# Designing a minibinder against a DUF3168 domain protein

Our target was a DUF3168 domain-containing protein from Eubacteriales.

Target sequence: MLSVWNKVNKRMMQKLKTDPDAPYPKLYLTSTDLSGAPTQLPCLYIKSLGEPTTGRDFQNTQCYITSTIELHAYSAASPNGSQTEARKIMDAAGDVMLGMGYELIAGPYPDNREYFRIIARFRRIVGDGDEL

Starting binder sequence: SDRAAYEEFAARIDSLSQAEFQELLRLYNEFMPEVSRREARRGPPPSSAEGRRRQRRQRQREANREFRERYRRYRERRRRQ

The structures were all modeled, so every effect on binding here is a prediction rather than a measurement.

1. We began with I13E, in the binder's first helix. The isoleucine lay against target K10 and Q14, and its backbone hydrogen-bonded to K10. This candidate was predicted to bind far more weakly, and the starting design remained the current lead. No reliable bound arrangement emerged. A glutamate near a lysine sounds attractive, but it probably could not replace a hydrophobic side chain in a partly buried spot.

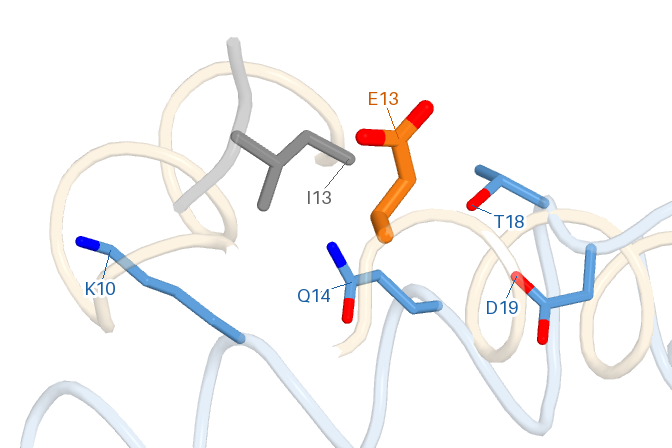
I13E laid onto the earlier design's pose, with the old side chain in gray, the new one in orange, and target K10, Q14, T18 and D19 in blue. These views use one predicted model apiece and draw its polar contacts as dashes; a bond that most other predictions lack is treated as absent in the text.

2. Two residues along, S15D replaced a serine that only grazed target K10. The predicted effect was negative. The aspartate also just brushed K10, forming no salt bridge. Elsewhere, binder M32 reached target P25, while binder D14 lost its hydrogen bond to target Q14. Placing one acid beside another may have unsettled the end of the helix.

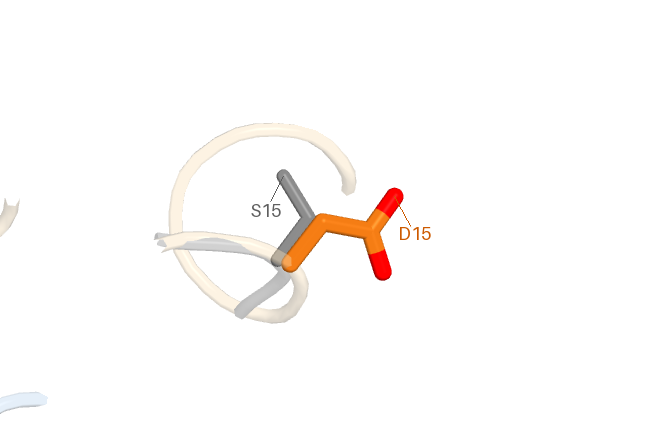
S15D, with no target residue close enough to be drawn.

3. Y6F removed the hydroxyl from a first-helix tyrosine that hydrogen-bonded to target D19 and rested on D19 and P20, in a loop. By the score it was about level, so we kept tyrosine. The phenylalanine still covered both residues and took over contact with target T18 from binder F9, while binder N64 gained a hydrogen bond to the T18 backbone. The hydroxyl seemed dispensable.

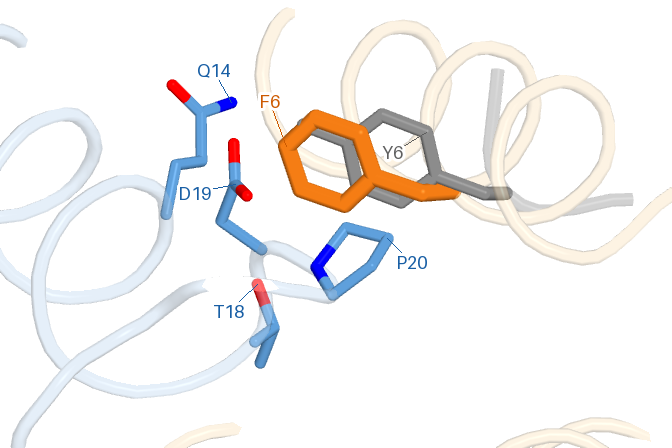
Y6F beside target Q14, T18, D19 and P20.

4. With I13L, we exchanged the isoleucine against target K10 and Q14 for its isomer. Predicted binding hardly moved, and the current lead stood. Leucine touched only Q14, and binder A10 and D14 lost their hydrogen bonds to that residue. Staying hydrophobic was apparently enough in this setting, even with those losses.

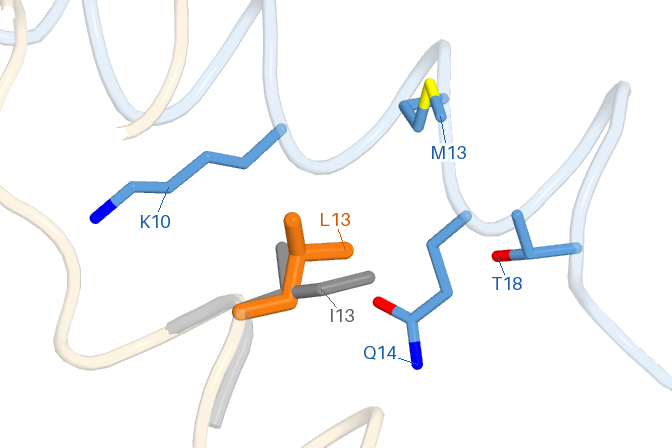
I13L among target K10, M13, Q14 and T18.

5. In the binder's second helix, P33E replaced a proline that had only glancing contact with target Q40. This candidate was predicted to bind more tightly and became the current lead. The glutamate hydrogen-bonded to Q40, binder N29 gained a hydrogen bond to target K17, and binder M32 settled against target P25. Proline lacks the backbone NH that a regular helix uses, so removing it may have mattered alongside the new polar contact.

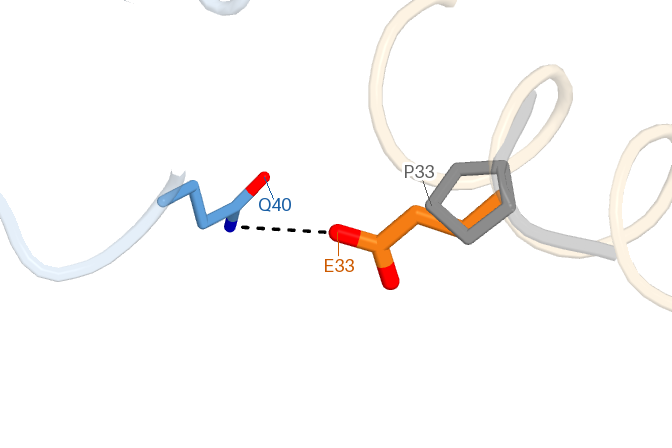
P33E next to target Q40.

6. Building on E33, we tried L16N in the loop between the first two helices, where the leucine's backbone hydrogen-bonded to target K10. The change was expected to hurt badly, and the model found no dependable placement for the binder. Asparagine can offer the same backbone bond, so that contact does not explain the result. Perhaps the leucine side chain helped hold the binder's helices together.

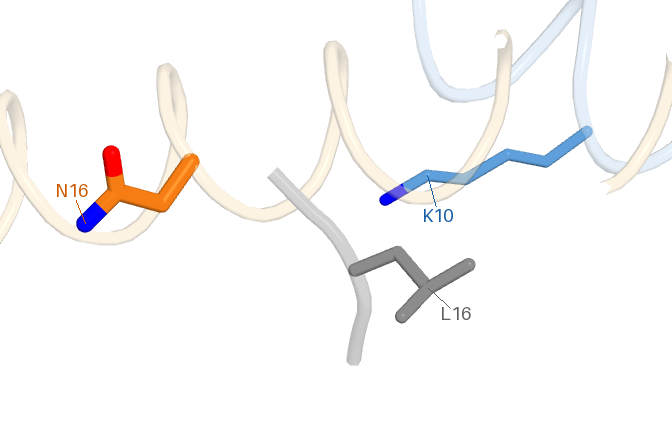
L16N laid onto the earlier design's pose, near target K10.

7. A10I enlarged a first-helix alanine whose backbone hydrogen-bonded to target Q14. The candidate was far inferior by the score. Isoleucine pressed against Q14 without that bond, and binder I13 and D14 both lost their contacts with Q14. New bonds elsewhere, including a salt bridge from binder R57 to target D21, did not compensate. The branched side chain probably crowded a place where the two helices needed to sit close.

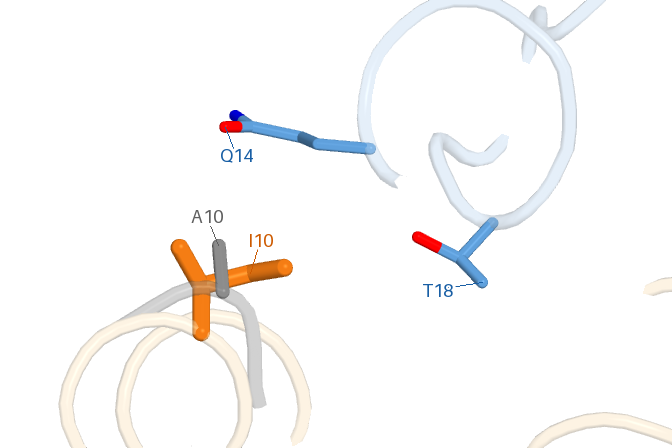
A10I facing target Q14 and T18.

8. L24V shortened a second-helix leucine that lay against M13, on the target's helix. Here the predicted effect was strongly negative. Valine scarcely reached M13. Binder I13 also came away from target K10 and Q14, and binder A10 lost its bond to Q14, although binder Y6 and L16 gained hydrogen bonds. The likely cost was a gap in the hydrophobic cluster around the methionine, compounded by valine's lower preference for helices.

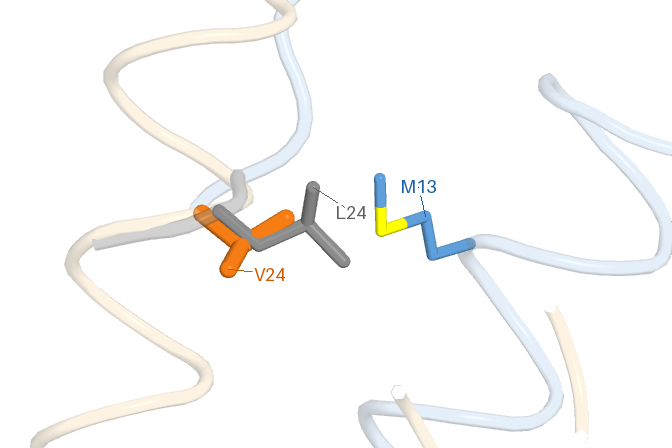
L24V opposite target M13.

9. Farther down that helix, S36A took the hydroxyl from a serine that hydrogen-bonded to target K26. The candidate was predicted to bind more weakly, so serine stayed. Alanine still touched K26, and no other contact changed. The exposed lysine seemed better served by a polar partner than by a methyl group.

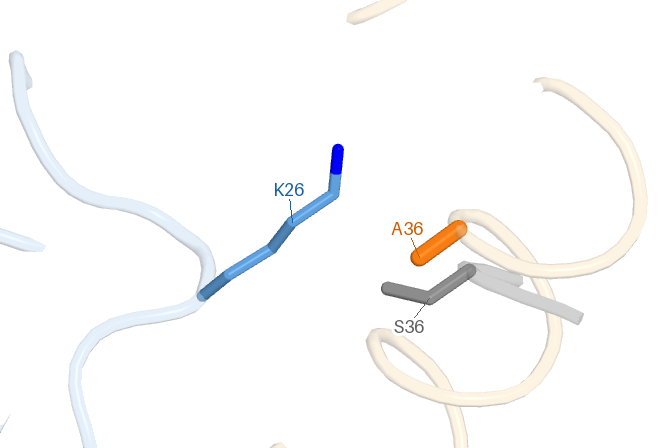
S36A alongside target K26.

10. Y6L put an aliphatic side chain in place of the tyrosine, which in the current lead rested on target D19 and P20. This was expected to hurt substantially. Leucine touched only P20, and binder M32 lost contact with target P25. Since phenylalanine had been tolerated, the broad aromatic face was probably what suited this loop; such rings often stack well on proline.

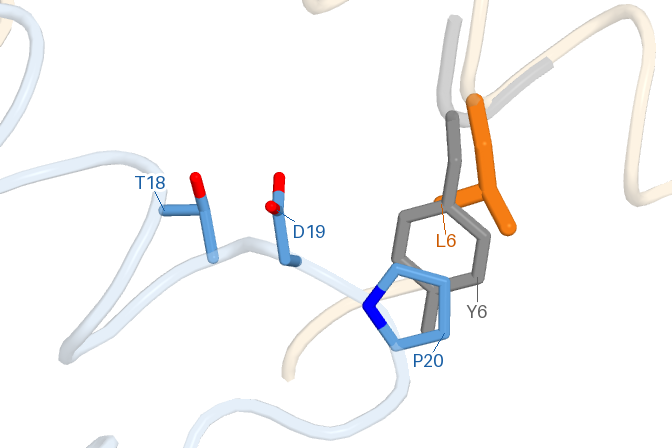
Y6L near target T18, D19 and P20.

11. N29Q added a methylene to a second-helix asparagine that hydrogen-bonded to target K17 and touched target Y28. It was superior by the score, and the current lead now carried both Q29 and E33. Glutamine lay along target K17 and Y28 and exchanged the K17 hydrogen bond for one to the backbone of target L29. The extra length plausibly let the amide reach that strand comfortably, and glutamine also suits a helix better.

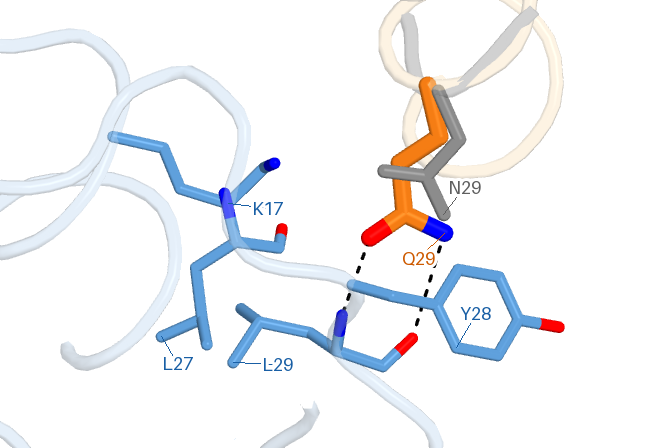
N29Q among target K17, L27, Y28 and L29.

12. On this background we returned to I13L, with the isoleucine still against target K10 and Q14. This time the predicted effect was negative. Leucine touched Q14 and made a backbone hydrogen bond to K10. Binder Y6 gained a bond to Q14, but binder A10 and D14 again lost theirs, and binder Q18 lost its bond to target N6. Leucine seemed to disturb the polar network in both settings, although the contacts do not fully explain why it carried a cost only here.

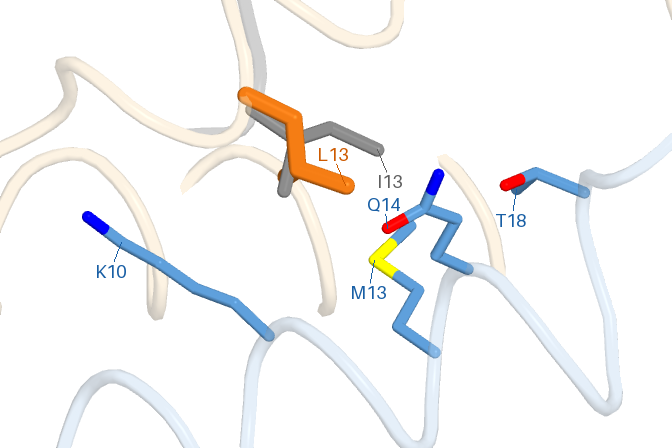
I13L in the binder carrying Q29 and E33, with target K10, M13, Q14 and T18.

13. F21Y added a hydroxyl to the second-helix ring that nestled among target N9, K10 and M13. Binding was predicted to be weaker. Tyrosine kept those contacts and even hydrogen-bonded to the N9 backbone, while binder Q18 lost its bond to target N6. The new bond may not have repaid the cost of taking a hydroxyl out of water and fitting it into a snug site.

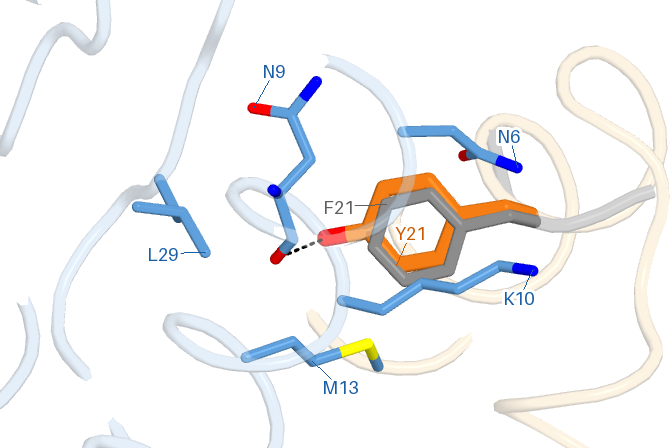
F21Y surrounded by target N6, N9, K10, M13 and L29.

14. In the third helix, Q60R replaced a glutamine that touched target P25 and hydrogen-bonded to the backbone of target A22. The predicted effect was roughly neutral, and we kept glutamine. Arginine bonded to the backbones of target P20 and A22 but gave up P25, which looked like an even trade at the edge of the interface.

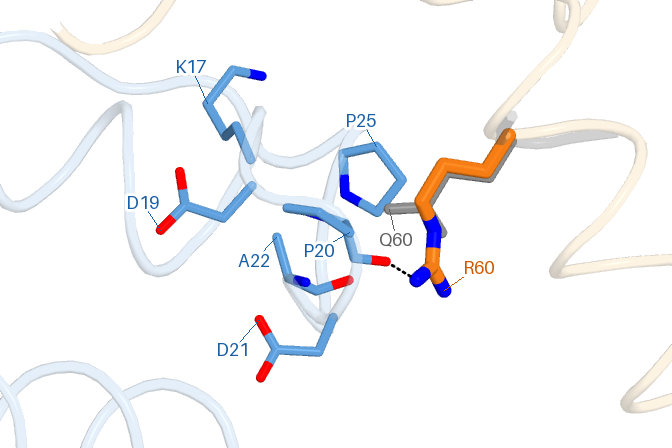
Q60R near target K17, D19, P20, D21, A22 and P25.

15. Q29I replaced the glutamine that lay along target K17 and Y28 and bonded to the backbone of target L29. The candidate was predicted to bind much more weakly, and its position on the target became uncertain. Both asparagine and glutamine had supplied a side-chain hydrogen bond here. Isoleucine could not, and its branching may also have fitted poorly.

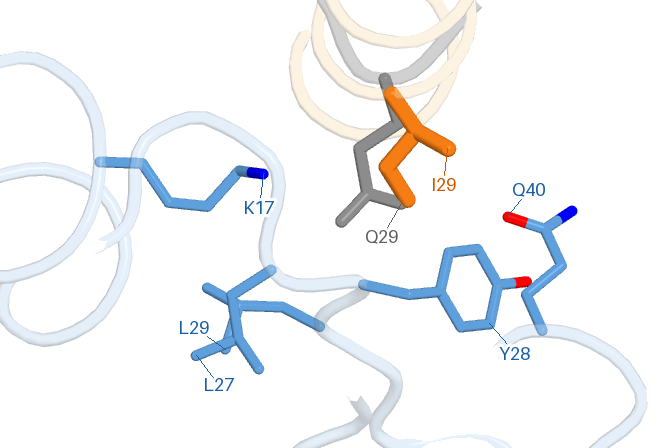
Q29I laid onto the earlier design's pose, with target K17, L27, Y28, L29 and Q40.

16. Next door, Y28L changed the binder's own tyrosine, which spanned target M13, K17 and T18 and hydrogen-bonded to the K17 backbone. By the score this was far inferior, and no trustworthy complex was obtained. Leucine presumably could not cover the same surface or reach the backbone, but this change could not separate the roles of ring and hydroxyl.

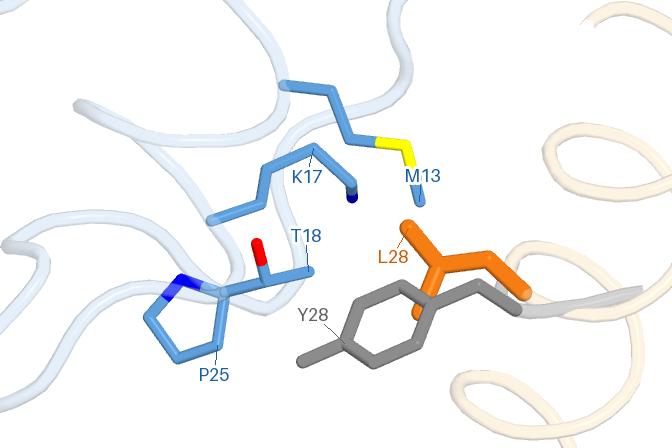
Y28L laid onto the earlier design's pose, with target M13, K17, T18 and P25.

17. R57A trimmed a third-helix arginine that had no consistent contact with the target. It was expected neither to help nor to hurt, so the current lead stood. Alanine made no lasting contact either, and binder Q60 lost its bond to the backbone of target A22. Neither that bond nor the arginine appeared essential.

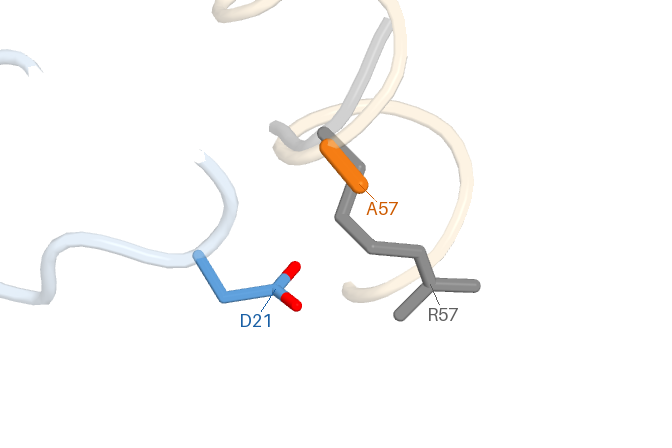
R57A near target D21.

The best design overall was candidate 11, carrying P33E and N29Q. It was predicted to bind far more tightly than the starting design, with a confidently modeled interface.

Final binder sequence: SDRAAYEEFAARIDSLSQAEFQELLRLYQEFMEEVSRREARRGPPPSSAEGRRRQRRQRQREANREFRERYRRYRERRRRQ

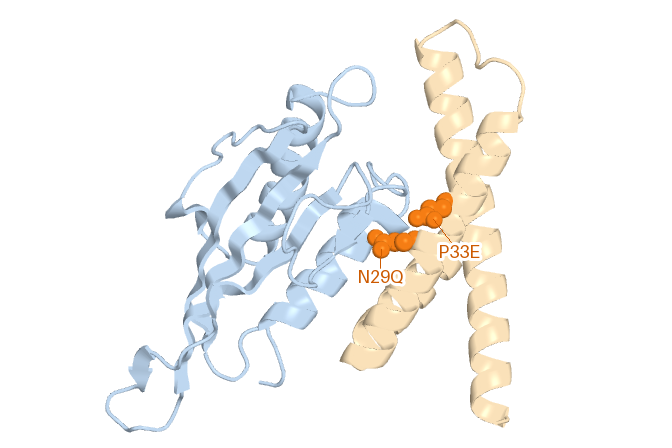
The final complex, with the target in pale blue, the binder in pale orange, and the changed side chains Q29 and E33 as orange spheres.

So what did this target want from a binder? The predictions favored a hydrophobic cluster around target M13, made of binder F21, L24, L25 and Y28, with L25 untested. Along the target's helix, they favored a small residue at binder position 10 and isoleucine at 13, leaving room for the hydrogen bonds to target Q14. An aromatic ring at binder position 6 suited target D19 and P20, and leucine was preferred over asparagine in the connecting loop at 16.

Beyond that cluster, the predictions favored polar side chains with suitable reach: binder Q29 for the backbone of target L29, and binder E33, in place of proline, for target Q40. Serine was preferred over alanine at 36, although its bond to target K26 did not persist in the final model, where binder E39 paired with that lysine. Positions 57 and 60 tolerated the changes we tried.

The predictions argued against adding bulk at binder position 10, shortening 24, placing an acid at 13 or 15, adding a hydroxyl at 21, removing the ring at 6 or 28, and putting a branched hydrophobic residue at 29.